# Fitting a nanobody to a helical patch of PilT

How do we bind a surface where greasy side chains sit right beside charged ones? Covering the first kind is usually rewarded, while covering the second strips away water that the binder must replace with polar partners. That is the problem posed by this patch of helices and loops on the twitching motility protein PilT from Candidatus Thermoplasmatota. All structures and binding effects here are computed, not measured.

Our target: MSRMINHTSPIVGGLVKVVLDTNALLAPFSRGIWLEDELQRVLGGVEIYVPSSVLEELRRLSGGMPEARAALLLASRYRTVEVSGRGDEGVLEAASRLGAVLVTNDARLRAEARRRGIRVAFLRTMSRLEVEG

Our starting nanobody: QVQLVESGGGSVQPGESLRLSCQASGRISSTFWSAWYRQAPGKQRELVARILMSDTIEYGDSAWGRFTISRDNTRNTVYLQMTSLNVEDTAVYYCNGPFGVLGGEEEVRPYWGRGTQVTVSS

Computed backbone of the complex, before any changes:
């Protein structure tokens, strides 16, 4: 079977799973990035997950930060993944368990994700994502 | 529930100025940042300018030094003052931003205007 395959084939394939850290959920309100549009551009169709540790952090921030309250509302549209780790470890736990791309700009978290073989989506410019790994 | 309406577009000659306006209307419970984007034929949509809740302003590369974003929160209006226009500024200009909406359940979501055409030609 040596026929050429048309690269414009119907969009058939699994959705890419992504895990958001706290700052990724804040970005739509603090930096003006539209996460879903940018994720679509760099990864195609996605399933978006929020670790339980991230929701907990946003709830703590929401008492004094309007962006955190808005981020909680946004997060309510996404799937939650229960994690036992706190902070960065909870986010890495979620990404590893799901085989997901991690969305973060935190330099230390990006480096640790890379060491664990986790792909990362990060802001390369003021409002555009790029994927590494 | 929220509608963004741009105005002030039109045809001008190189070197001239235009002022765009974007008025938000509807059942608005909260506002955040506001931005102008543009899209020229055959090109991707690009940021022109954004004004954050802190009044910090971020400009896209094409707008630096020539365009100024401002807003009037009492009128829910965002402006883009464009000066020294050239043919490369020809595009549809869109306003955009997240709004909290009054209604049965509170939500915050992005809104885009329909756009206003700016044409610069000699």
């Amino acid at each position: 079977m040596s026929r050429m395959i048309n690269h414009t084939s119907p969009i058939v394939g699994g959705l890419v799973k992504v895990v958001l850290d706290t700052n990724a959920l804040l970005a739509p309100f603090s930096r003006g990035i539209w996460l879903e549009d940018e994720l679509q551009r760099v990864l195609g169709g996605v399933e978006i997950y929020v670790p339980s540790s991230v929701l907990e952090e946003l709830r703590r921030l929401s008492g004094g930060m309007p962006e955190a309250r808005a981020a909680l509302l946004l997060a309510s549209r996404y799937r939650t993944v229960e994690v036992s780790g706190r902070g960065d470890e909870g986010v890495l736990e979620a990404a590893s368990r799901l085989g997901a791309v991690l969305v973060t700009n935190d330099a230390r978290l990006r480096a640790e994700a890379r060491r664990r073989g986790i792909r990362v989506a990060f802001l390369r410019t003021m409002s555009r994502l790029e994927v590494e790994g | 529930q929220v509608q963004l309406v741009e105005s002030g577009g039109g045809s001008v000659q190189p070197g001239e100025s235009l002022r765009l306006s974007c008025q938000a209307s509807g059942r608005i419970s909260s506002t955040f940042w506001s931005a102008w984007y543009r899209q020229a034929p055959g090109k991707q949509r690009e940021l022109v300018a954004r004004i954050l809740m802190s009044d910090t302003i971020e400009y896209g590369d094409s707008a630096w030094g020539r365009f100024t974003i401002s807003r009037d929160n009492t009128r829910n209006t965002v402006y883009l003052q464009m000066t020294s226009l050239n043919v490369e500024d020809t595009a549809v200009y869109y306003c955009n931003g997240p709004f909290g909406v009054l209604g049965g359940e509170e939500e915050v979501r992005p809104y885009w205007g329909r756009g206003t055409q700016v044409t610069v030609s000699s």

Numbering runs sequentially along each chain, without an antibody scheme. Mutations are always in the binder, and each design is made from and compared with the best so far, the reference. We begin with no reliably predicted binding mode.

## 1. R50Y/P110D

We start with R50Y in CDR2 and P110D in CDR3, and the calculation disfavors the pair. An aromatic ring replaces a positive charge, and an acid replaces a rigid proline. Neither this design nor the start has a dependable placement, so contacts cannot tell us why.

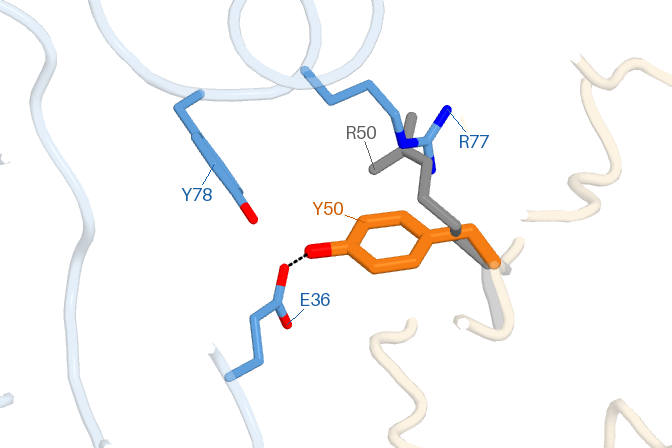
R50Y near target Glu36, Arg77 and Tyr78, with the old binder laid onto the new pose (old side chain gray, new orange, target residues blue). Throughout, dashed lines are the polar contacts of just the one model drawn; the text follows the consensus of the predictions, so the two can differ.

## 2. R50N/P110E

R50N/P110E is also disfavored. The same two positions now hold a small amide and a longer acid, again making the binder more negative. Its placement remains uncertain, and we keep the start.

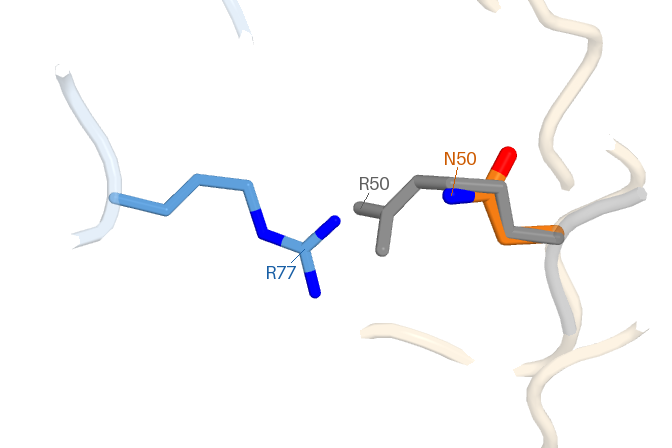
R50N and target Arg77, with the old binder superimposed on the new pose.

## 3. R50K/L52Y

With R50K/L52Y, both in CDR2, the calculation again favors the reference. Lysine preserves the positive charge, while tyrosine puts a ring in place of a branched aliphatic chain. We still have no trustworthy interface to interpret.

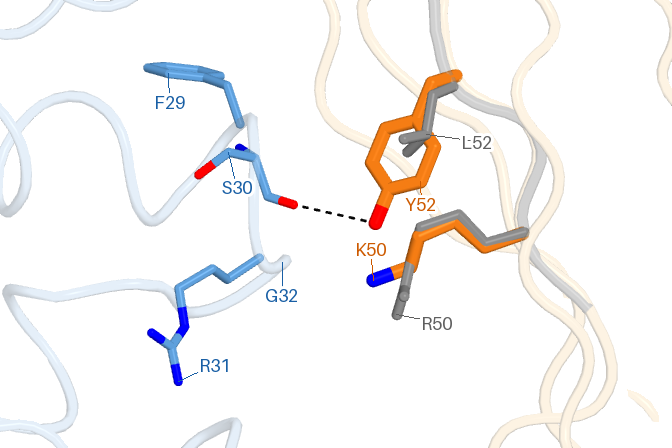
R50K/L52Y near target Phe29, Ser30, Arg31 and Gly32, with the old binder overlaid on the new pose.

## 4. I57K/R109N

I57K/R109N is favored and becomes the reference. We now have an interface to read: Asn109 in CDR3 hydrogen-bonds to target Arg77, while Lys57 in CDR2 makes no lasting contact. Removing the binder's Arg109 may relieve repulsion between two arginines, though the paired change prevents us from assigning credit.

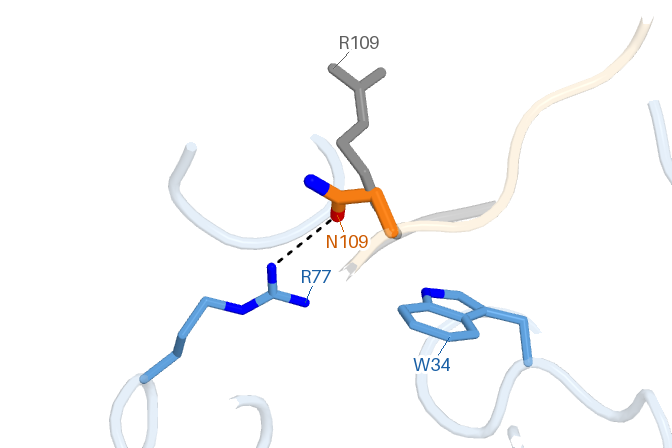
R109N beside target Trp34 and Arg77, with the old binder placed on the new pose.

## 5. W33F/P98L

The calculation strongly favors W33F/P98L, and both mutations are carried forward. In CDR1, Trp33 hydrogen-bonds to the backbone of target Pro28 and rests against Phe29 and Gly32; the smaller Phe33 gives up that bond and lies against Pro28 and Gly32. In CDR3, Pro98 touches only target Phe29, whereas Leu98 reaches Pro28, Phe29 and Trp34.

Elsewhere, binder Arg50 gains a hydrogen bond to target Ser127, while binder Met53 leaves target Glu67 and binder Glu106 loses its salt bridge to target Arg69. Better coverage of the nonpolar patch plausibly outweighs those losses.

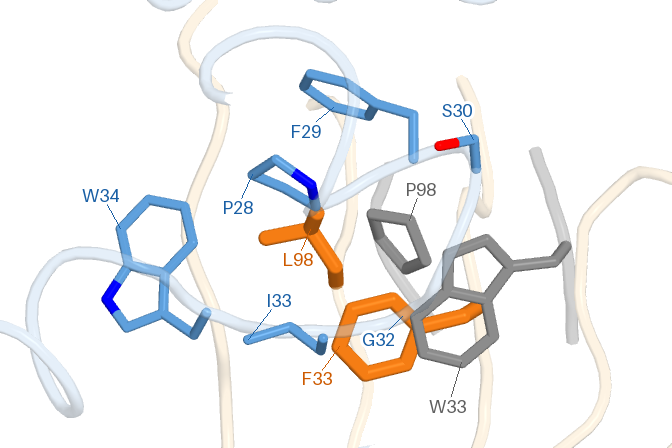
W33F/P98L against target Pro28, Phe29, Gly32 and Trp34.

## 6. F33E/V108A

F33E/V108A is strongly disfavored. In the reference, Phe33 covers target Pro28 and Gly32, and Val108 in CDR3 sits against target Phe29 and Leu73, its backbone hydrogen-bonded to Arg77. The variant cannot be placed with confidence. Putting a charge on nonpolar surface and shortening the valine could each be costly.

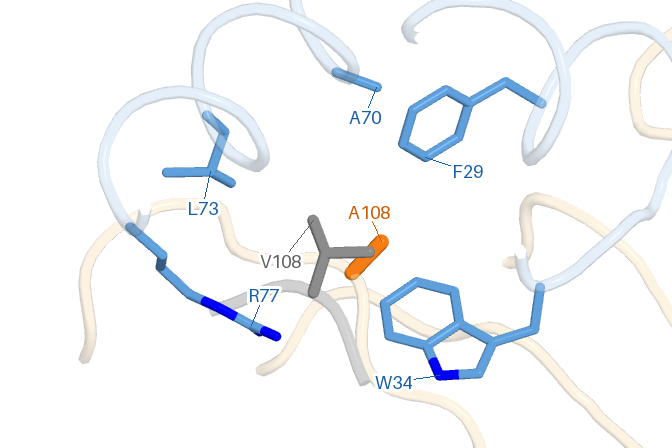
V108A near target Phe29, Leu73 and Arg77, with the variant laid onto the reference pose.

## 7. V108E/P110M

Next comes V108E/P110M, which the calculation disfavors by a wide margin. A carboxylate replaces the valine that meets target Phe29 and Leu73, and flexible methionine replaces the proline resting on target Trp34. No reliable binding mode remains, perhaps because the charge resists burial or the loop loses rigidity.

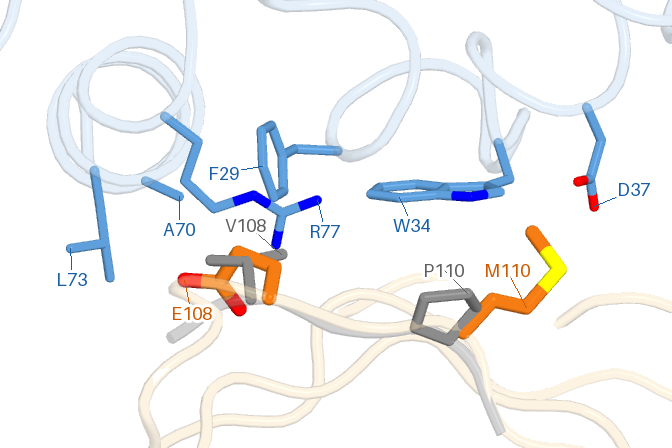
V108E/P110M overlaid on the reference pose, near target Phe29, Trp34, Leu73 and Arg77.

## 8. F33Y/L98Y

Introducing two tyrosines, F33Y/L98Y, is heavily disfavored. The binder's Phe33 and Leu98 together cover target Pro28, Phe29, Gly32 and Trp34, and with their replacement the pose becomes uncertain. This region may have little room for extra bulk, or no partners for buried hydroxyls.

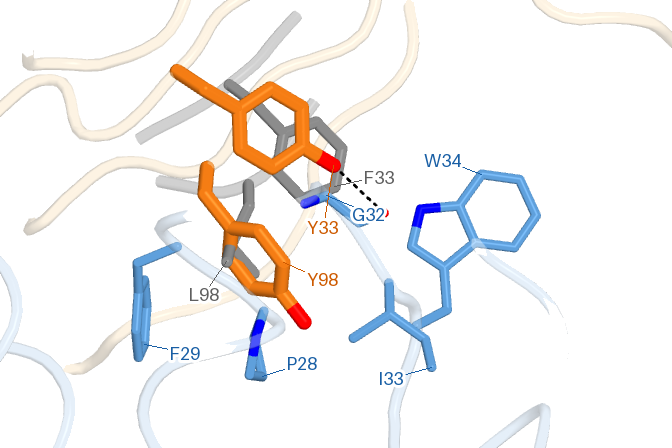
F33Y/L98Y with target Pro28, Phe29, Gly32 and Trp34.

## 9. L52A/E58G

Trimming CDR2 with L52A/E58G is disfavored. Ala52 keeps leucine's contact with target Arg31 and adds Ser30, but Gly58 hardly reaches target Met126, which the glutamate leans on. Binder Phe33 and Arg50 gain some packing, yet Arg50 loses hydrogen bonds to target Gly32 and Ser127, and binder Leu98 leaves target Pro28. The new contacts apparently fail to compensate.

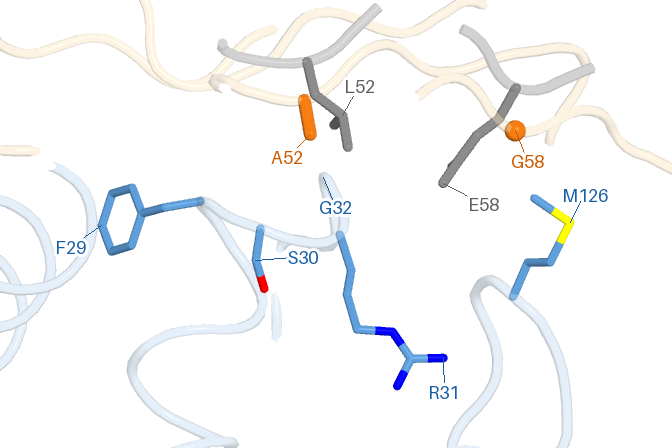
L52A/E58G near target Ser30, Arg31 and Met126.

## 10. T56K/N109E

T56K/N109E is favored by the calculation, giving us a new reference. Position 56 in CDR2 has no persistent target contact before or after, and Glu109 only grazes target Arg77, to which Asn109 hydrogen-bonds.

The gains lie elsewhere: binder Glu107 forms a salt bridge with that arginine, and binder Met53 returns to target Glu67. A more acidic CDR3 may suit this positive edge of the site, although neither mutation is tested alone.

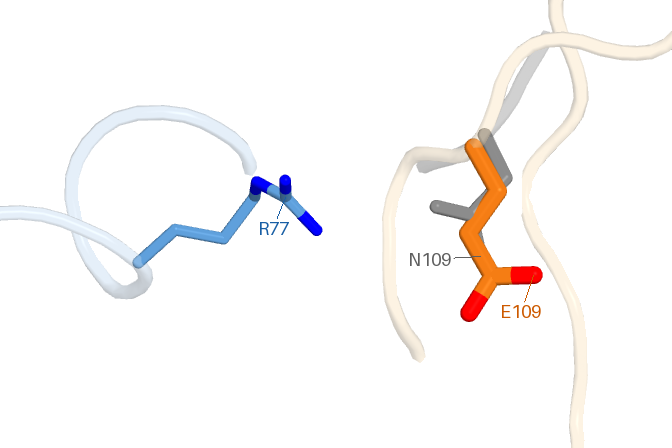
N109E beside target Arg77.

## 11. F33W/P110S

For F33W/P110S, the calculation strongly favors the reference. Trp33 recovers its hydrogen bond to the backbone of target Pro28 but lacks phenylalanine's packing on Pro28 and Gly32. Ser110 does not maintain proline's contact with target Trp34. Binder Arg50 also loses hydrogen bonds to target Arg31 and Ser127, and binder Met53 slips off target Phe29. The recovered bond seems a poor exchange.

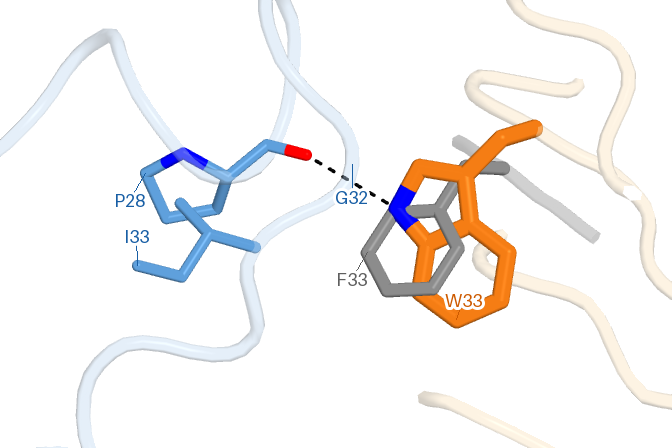
F33W against target Pro28, Gly32 and Ile33.

## 12. F33W/L52R

F33W/L52R is likewise sharply disfavored. Trp33 again bonds to the backbone of target Pro28, this time keeping contact with Gly32. Arg52 trades leucine's packing on target Arg31 for packing on Ser30 and a hydrogen bond to its backbone.

Meanwhile, binder Arg50 loses target Ser127, and binder Met53 loses target Phe29 and Pro66. Similar losses in both tryptophan reversions suggest that the larger ring disturbs how CDR2 sits.

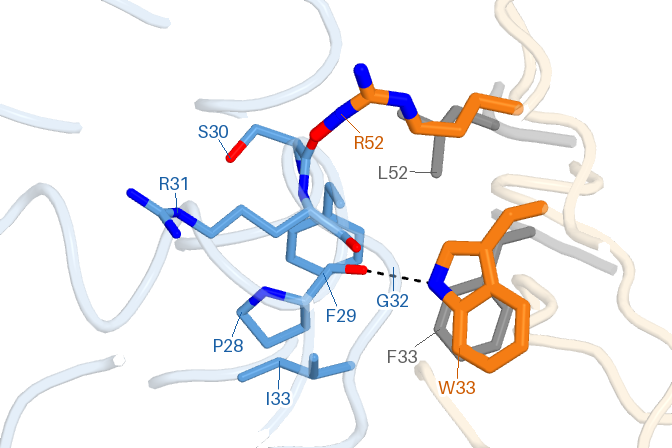
F33W/L52R along target Pro28, Ser30, Arg31 and Gly32.

## 13. L52D/M53G

The calculation heavily disfavors L52D/M53G. In the reference, Leu52 lies along target Arg31, and Met53 spans target Phe29, Pro66 and Glu67. We might expect aspartate to pair with the arginine, but the variant has no convincing pose. Losing two adjacent hydrophobic side chains is a plausible cause.

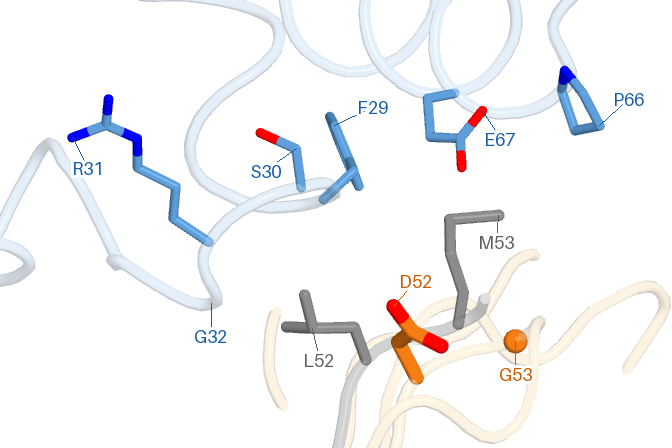
L52D/M53G near target Phe29, Arg31, Pro66 and Glu67.

## 14. L52Q/V108Y

L52Q/V108Y is disfavored by a large margin. Glutamine puts a polar amide where leucine meets target Arg31. Binder Val108 by now nestles among target Phe29, Trp34, Leu73 and Leu74, where tyrosine may simply be too large. That remains an inference, since the variant's placement is unreliable.

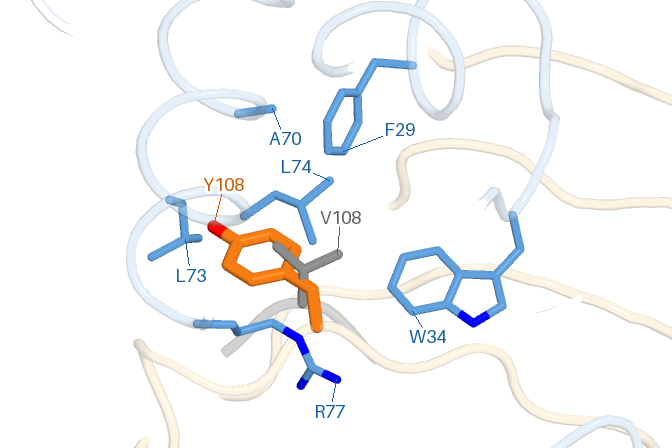
V108Y laid onto the reference pose, among target Phe29, Trp34, Leu73 and Leu74.

## 15. S54D/E58R

With S54D/E58R in CDR2, the design is disfavored. Ser54 just brushes target Glu67, and Asp54 has no stable contact; Arg58 rests on target Met126 as the glutamate does. Binder Met53 loses target Pro66 and Glu67, and binder Arg50 loses its bond to target Ser127. Repulsion between the new aspartate and target Glu67 could be shifting the loop.

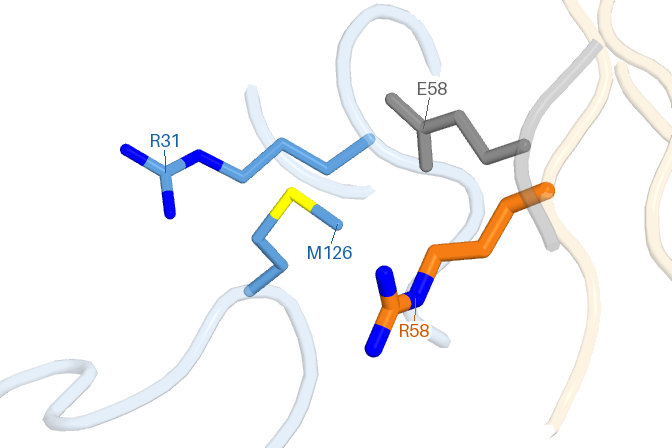
E58R beside target Arg31 and Met126.

## What this target wants

Design 10 is the overall best, strongly favored over the start and with a confidently predicted interface. It carries W33F/T56K/I57K/P98L/R109E.

Its sequence: QVQLVESGGGSVQPGESLRLSCQASGRISSTFFSAWYRQAPGKQRELVARILMSDKKEYGDSAWGRFTISRDNTRNTVYLQMTSLNVEDTAVYYCNGLFGVLGGEEEVEPYWGRGTQVTVSS

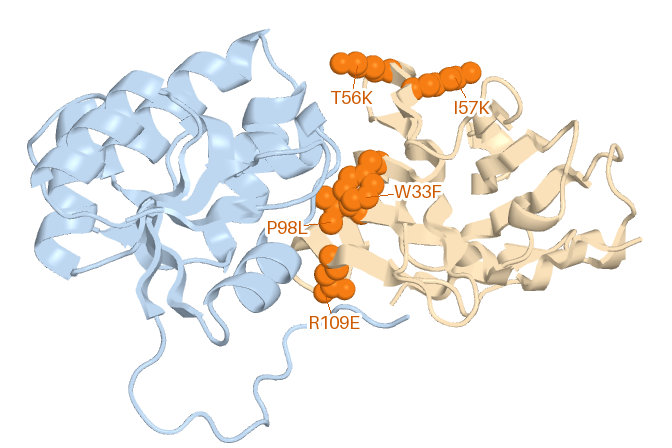
The final complex, with the target pale blue, the binder pale orange and side chains that differ from the start as orange spheres.

Because mutations come in pairs, preferences at single positions are inferences. The predictions favor a closely fitted hydrophobic center: binder Phe32, Phe33, Met53, Leu98, Val108 and Pro110 covering the surface around target Pro28, Phe29, Trp34 and Leu73.

Around that center, they favor binder Arg50 hydrogen-bonding to target Ser127 and the backbone of Arg31 and Gly32, with binder Leu52 and Glu58 resting on target Arg31 and Met126, respectively. Near target Arg77 they favor an acidic CDR3, with Glu107 supplying the salt bridge and no arginine at 109.

They disfavor designs that put charge into the center, strip side chains from CDR2 or replace Pro110. They also disfavor those with extra bulk, whether tryptophan or tyrosine at binder position 33 or tyrosine at 98 or 108. For predicted binding, this site wants nonpolar side chains of matching size in the middle and polar partners at the rim.